# Reading a nanobody interface with a phage gp6-like connector protein

The target is a phage gp6-like head-tail connector protein, from a family that helps join a bacteriophage's head to its tail. The nanobody is modelled against a helical site that mixes small and hydrophobic side chains with charged ones.

Target sequence, possibly one domain of the protein: MLEKIKLALRIDDDSLDEEIQDSIDAAKADLKLSGVVESKIVETDPLIIRAIKTFCKCEFSTDDKESERYKDSYEMIKNHLTLSIDYTTEVTL

Starting nanobody: QLQLVESGGGLVQAGGSMRLSCAASRNIINYVVGWHRQAPGKQRELVAKIGKNFTSYADSVKGRFTISRDNTKNTVYLQMNSLKVEDTAVYYCAAVDTSTLDHYWGQGTQVTVSS

In silico complex, binder last:
Amino acid sequence: MLEKIKLALRIDDDSLDEEIQDSIDAAKADLKLSGVVESKIVETDPLIIRAIKTFCKCEFSTDDKESERYKDSYEMIKNHLTLSIDYTTEVTL
Amino acid sequence: QLQLVESGGGLVQAGGSMRLSCAASRNIINYVVGWHRQAPGKQRELVAKIGKNFTSYADSVKGRFTISRDNTKNTVYLQMNSLKVEDTAVYYCAAVDTSTLDHYWGQGTQVTVSS
Repeated sequence: MLEKIKLALRIDDDSLDEEIQDSIDAAKADLKLSGVVESKIVETDPLIIRAIKTFCKCEFSTDDKESERYKDSYEMIKNHLTLSIDYTTEVTL
Repeated sequence: QLQLVESGGGLVQAGGSMRLSCAASRNIINYVVGWHRQAPGKQRELVAKIGKNFTSYADSVKGRFTISRDNTKNTVYLQMNSLKVEDTAVYYCAAVDTSTLDHYWGQGTQVTVSS
């Protein structure tokens, strides 16, 4: 995950690795706080990857208008996830 | 184990203000903390959340409610202004550990807004 986010942010050194990892961890925690079950917060799911990328792009953006676009996009993805039975119900079947 | 204790709820008149507190049993800088509310007969809804570098609000409370954090007191606040009767609910503090994804809930505090 860290390397995917570094690529998306166009960061090619290790100086921000801790800050980027903190942002990844915060994104996962935010999804769980909002109702996405932990078992569905997996780094191989393309929709989870997109949510985390968009969250991190929001946090690392230096342009206020661009940051607000990423925030809106993240909230749309999260709202889709939290309205889906596939992401709000534990795998027990 | 994280313990969360809400306080500050009660009865308030419409148009009034109230501040809720969520006291944590340990440092919460690495948690995402939120306030949820549940009105009678309704589903619980996330009202506001705060992380290390972000805040967000439900559309129904934007401009009226402010979430803040004092890390030296391990406390998260919800300042509620311009209160409406429809804000009447039990308000719950919740936190998710960013490192473990462990989820913790407080016991709730009643907020009643009278006309």

On the target, the site includes a stretch from D22 to E38, along with F55, C58, E59, K71, Y74, E75 and K78. Numbering is sequential along each chain and follows no antibody scheme. All structures and binding changes here are computational predictions rather than experimental observations.

## V33F and T55Q

What happens when the starting nanobody takes V33F in CDR1 and T55Q in CDR2? The pair is predicted to diminish binding greatly. Binder V33 originally grazes target L33, and binder T55 makes a backbone hydrogen bond to target K71. The variant has no reliable pose, so neither substitution can be singled out, and the starting design remains the current lead.

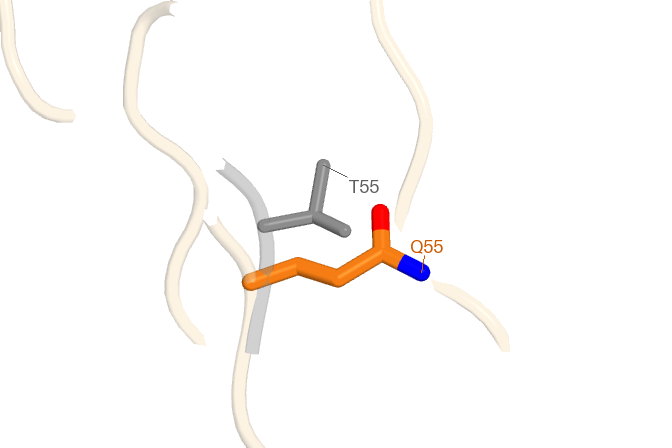
T55Q is shown with the old side chain gray and the new one orange; target residues, blue in close-ups, are too distant to appear here. Each close-up shows one of several predicted models, with close polar atoms joined by dashes; the description keeps to bonds found in a majority of the models.

## T55D

How does T55D fare alone in CDR2? It is predicted to boost binding, and it becomes the current lead. Binder D55 keeps the backbone hydrogen bond to target K71 and adds a salt bridge with it. This charge pairing probably outweighs the loss of packing between binder K49 and target L33.

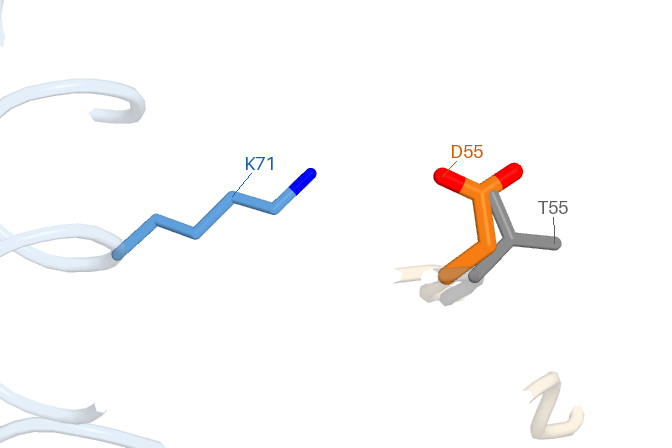
T55D is shown with target K71.

## S56D and D102E

What follows from combining S56D in CDR2 with D102E in CDR3? Predicted binding diminishes sharply, and both are dropped. In the current lead, binder S56 hydrogen-bonds to target E75, while binder D102 only brushes target K32. The variant cannot be placed confidently. Repulsion between the new aspartate and target E75 is plausible, but this design does not isolate it.

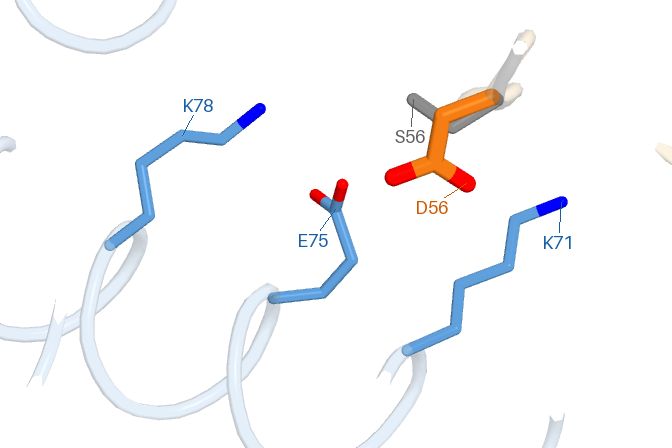
S56D is overlaid on the earlier pose beside target K71, E75 and K78.

## S56T

What does S56T do at the same CDR2 position? It is predicted to diminish binding greatly, so serine stays. Threonine packs against target E75 without serine's hydrogen bond, although binder K49 regains contact with target L33. The extra methyl group may keep the hydroxyl from pointing toward the carboxylate.

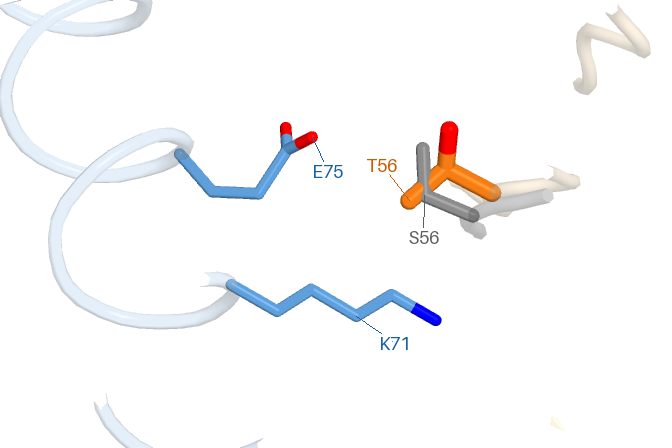
S56T appears with target K71 and E75.

## V96A

How does the design respond to V96A in CDR3? Modelled binding diminishes steeply, and valine is retained. Binder V96 rests against target A29, K32 and L33, whereas the alanine variant yields no dependable pose. Alanine is probably too short to cover this patch.

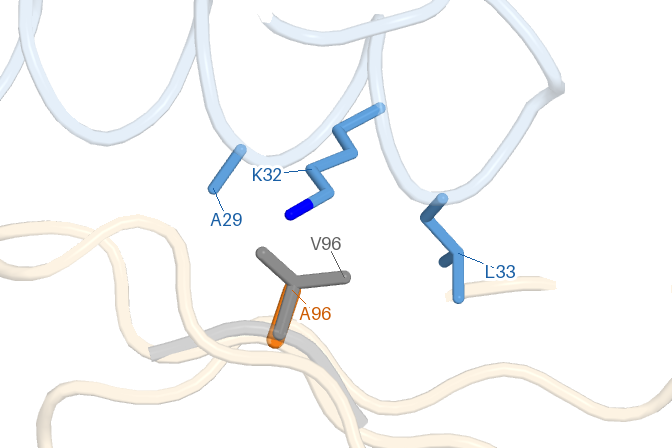
V96A is laid onto the earlier pose with target A29, K32 and L33.

## G34W

What is the effect of G34W in CDR1? It is predicted to diminish binding severely and is discarded. Binder G34 lies at the edge of contact with target L33, and no confident complex emerges with tryptophan. A large indole ring may simply not fit where there was no side chain.

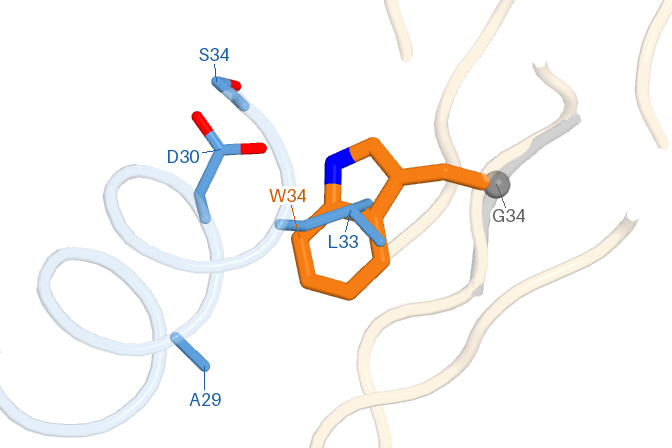
G34W is overlaid on the earlier pose near target A29, D30, L33 and S34.

## H103L

Where does H103L in CDR3 take the design? The substitution is predicted to boost binding, and it joins T55D in the current lead. Histidine packs against target K32, while leucine hardly reaches it. This reduced contact does not explain the gain.

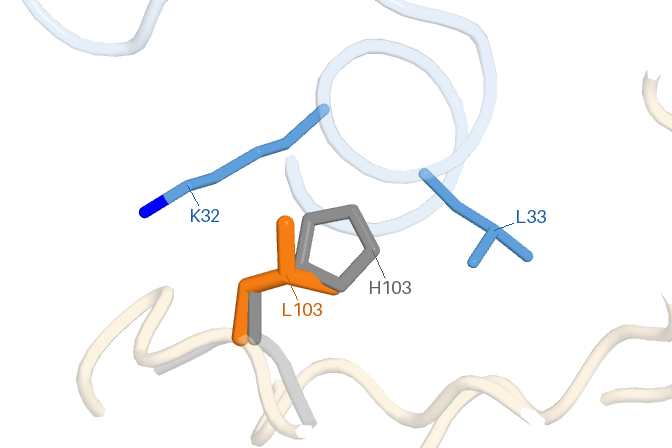
H103L is shown beside target K32 and L33.

## S56Y

How does S56Y in CDR2 compare with the current lead? Predicted binding is greatly diminished, and serine remains. Binder S56 now only skims target K71 and E75, whereas tyrosine packs against E75. Binder V32 and K49 gain contact with target L33, and K49 hydrogen-bonds to target S34. However, binder L46 loses its packing on target L33, and binder K49 its salt bridge with target E75. The ring seems to fit only by rearranging its surroundings.

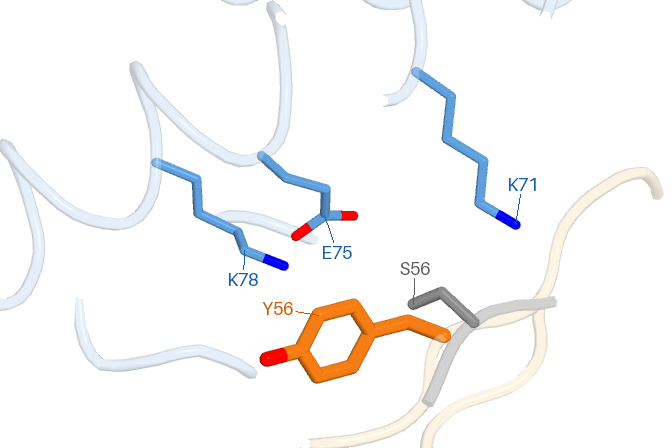
S56Y appears with target K71, E75 and K78.

## D102P

What comes of D102P in CDR3? It is predicted to diminish binding sharply and is not kept. Both side chains make only glancing contact with target K32, so the contacts offer no explanation. Proline restricts the backbone and lacks an amide hydrogen, which might disturb the loop.

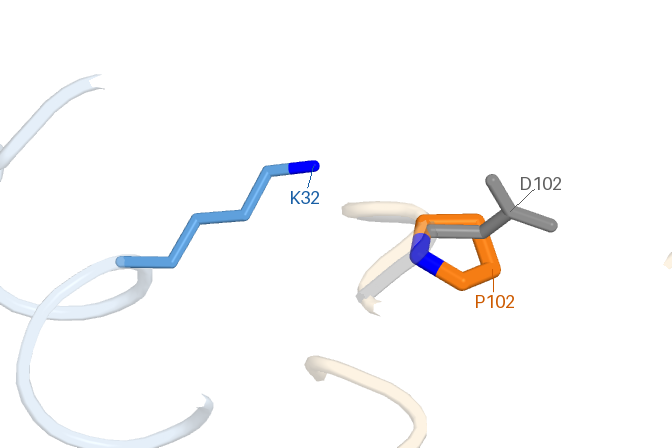
D102P is shown with target K32.

## V32I

What does V32I in CDR1 change? Modelled binding diminishes, so valine stays. Binder V32 packs against target A29, and isoleucine extends this to target A26, D30 and L33. Binder L103 also settles against target K32. More contact need not mean a better fit: the larger side chain may crowd the helix, including the charged target D30.

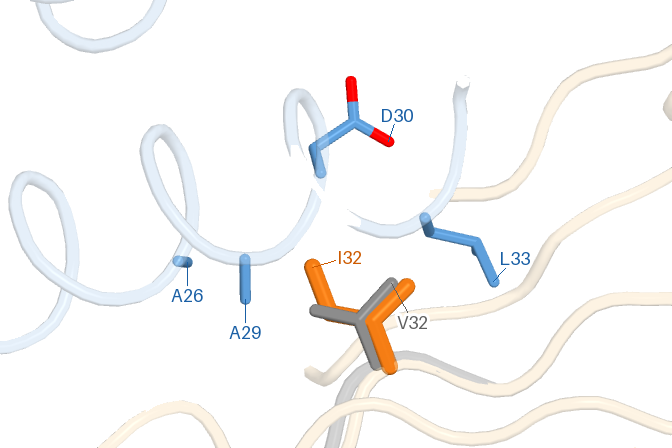
V32I is shown among target A26, A29, D30 and L33.

## V96L

How does V96L fare in CDR3? It is predicted to diminish binding greatly and is set aside. Valine's packing against target A29, K32 and L33 gives way to a complex with no trustworthy pose. Together with V96A, this suggests a space closely matched to valine's size and branching.

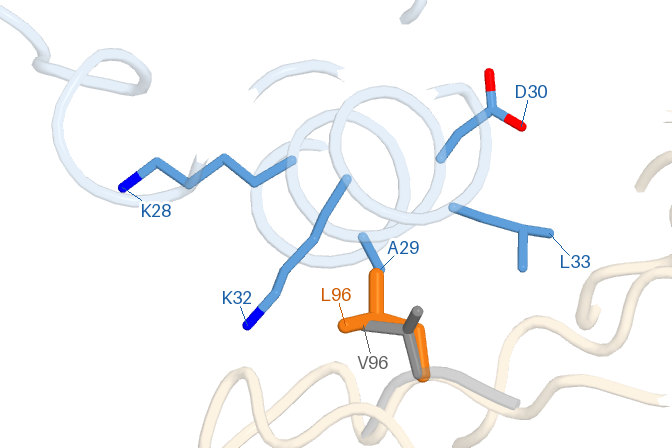
V96L is laid onto the earlier pose with target K28, A29, D30, K32 and L33.

## G34N and K49Y

What happens when G34N in CDR1 accompanies K49Y in CDR2? Computed binding diminishes steeply, and neither is carried forward. Binder G34 scarcely meets target L33, while binder K49 forms salt bridges with target D30 and E75, despite the like charge of target K78 nearby. The variant has no reliable placement. Tyrosine cannot make those bridges and asparagine may crowd the glycine's position, so either could be responsible.

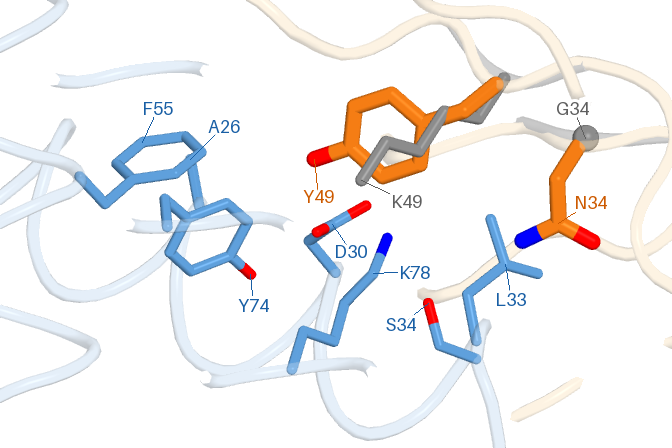
K49Y and G34N are overlaid on the earlier pose near target residues including D30, L33 and K78.

## V32L

What is the result of V32L in CDR1? Leucine is predicted to diminish binding, leaving the current lead unchanged. It keeps valine's contact with target A29 and adds target D30 and L33, while binder K49 and L103 gain packing. But binder K49 loses its salt bridge with target E75, binder D55 loses its backbone hydrogen bond to target K71, and binder D102 approaches the like-charged target E38. As with isoleucine, extra bulk may unsettle the fit.

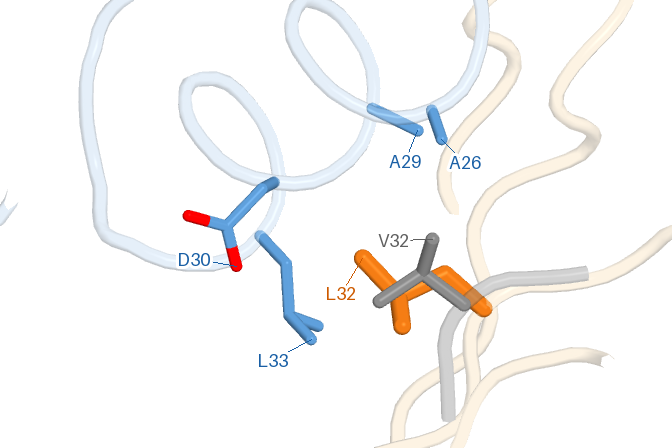
V32L appears with target A26, A29, D30 and L33.

## T100D

How does T100D in CDR3 affect the design? Predicted binding is about the same, and the substitution is not adopted. Either residue only grazes target E38, although binder L103 gains packing against target K32. The position is probably too peripheral for the added charge to matter much.

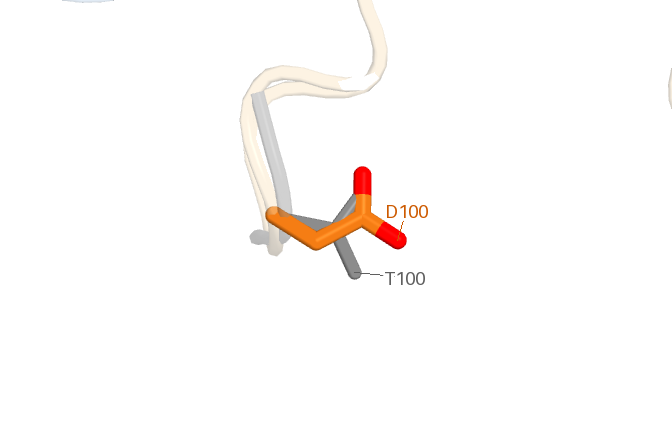
T100D is shown with no target residue near enough to draw.

## V32K

What about V32K in CDR1? It is predicted to diminish binding severely, so valine is kept. The valine sits against target A29, and the lysine variant cannot be posed with confidence. A long, charged side chain is probably costly to bury against a methyl group, in a spot where isoleucine and leucine already seem too large.

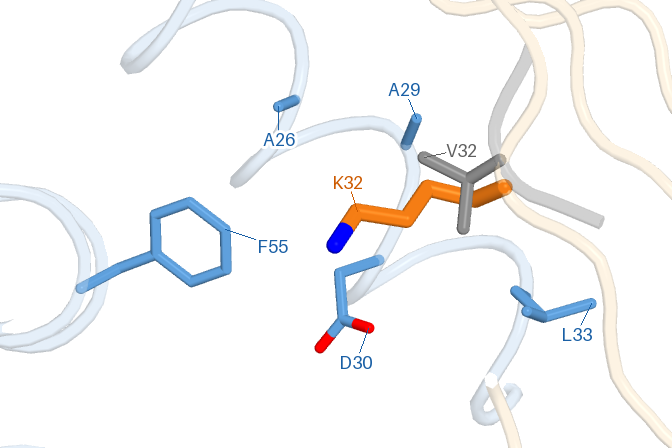
V32K is shown with target A26, A29, D30, L33 and F55.

## D102S

What does D102S do in CDR3? It leaves modelled binding essentially unchanged, and the current lead keeps aspartate. Serine, like aspartate, barely reaches target K32. The charge therefore seems dispensable, which supports a backbone explanation for D102P.

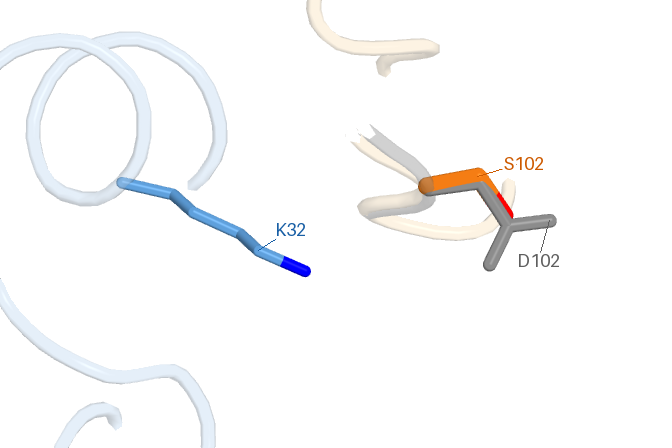
D102S appears beside target K32.

## N53K and F54M

How do the CDR2 neighbours N53K and F54M fare together? They are predicted to boost binding, and both enter the current lead. Binder N53 only brushes target E59, whereas K53 packs against it, bringing opposite charges near each other without a modelled salt bridge. Binder F54 contacts target D30 and F55, while M54 contacts target F55, C58 and K71. Lysine's charge and methionine's flexibility could each help, but their contributions cannot be separated.

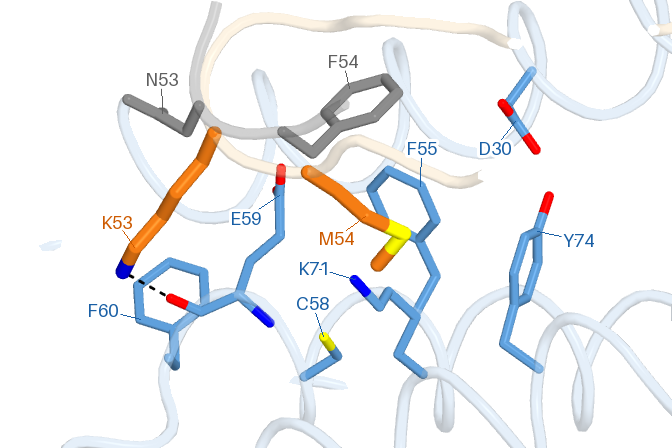
N53K and F54M are shown with target residues including D30, F55, C58, E59 and K71.

## V32I and K53L

What follows when V32I in CDR1 is paired with K53L in CDR2? Predicted binding diminishes greatly, and both are dropped. Isoleucine adds target L33 to valine's contact with target A29, and binder L103 gains packing against target K32. Binder L53 still lies against target E59 but offers no complementary charge. V32I was unfavorable alone in an earlier lead, so the loss cannot be assigned to K53L alone.

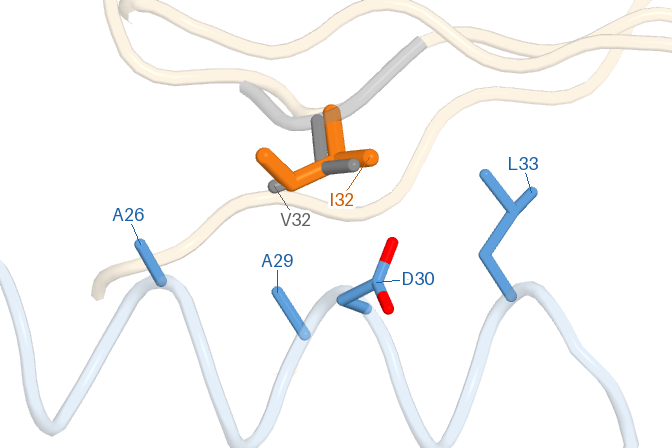
V32I is shown beside target A26, A29, D30 and L33.

## The resulting nanobody

The best design overall carries N53K, F54M, T55D and H103L. Together they are predicted to boost binding greatly over the start, and the interface is modelled with confidence.

Final sequence: QLQLVESGGGLVQAGGSMRLSCAASRNIINYVVGWHRQAPGKQRELVAKIGKKMDSYADSVKGRFTISRDNTKNTVYLQMNSLKVEDTAVYYCAAVDTSTLDLYWGQGTQVTVSS

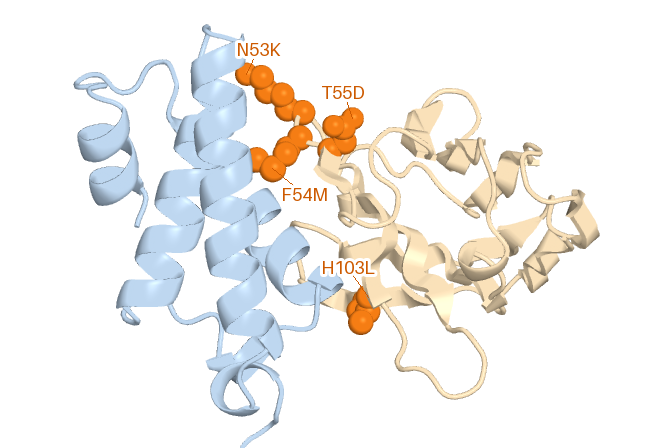
The whole complex shows the target in pale blue and the binder in pale orange, with side chains that differ from the start as orange spheres.

## What this target wants from a binder

The predictions favor closely fitted nonpolar side chains against target A29, K32 and L33, with valine preferred at binder positions 32 and 96. Binder T98 covers target D25, A26 and A29, while binder L101 packs against target K28, A29 and E38 and makes a backbone hydrogen bond to target K32. From the framework, H36 hydrogen-bonds to the backbone of target L33, and L46 lies against target L33 and S34. These supporting residues are never varied, so their preferences remain untested.

In CDR2, the predictions favor complementary polar groups: binder K49 bridging to target D30, binder D55 bridging to target K71, and a small serine at binder position 56 facing target E75. Binder K53 and M54 are favored as a pair, near target E59 and the patch around target F55. In CDR3, leucine is preferred to histidine at position 103, for reasons the contacts leave open.

The predictions argue against enlarging binder V32 or S56, resizing V96, and placing tryptophan at position 34 or proline at 102. On this surface, they favor matched size and charge over simply adding contact.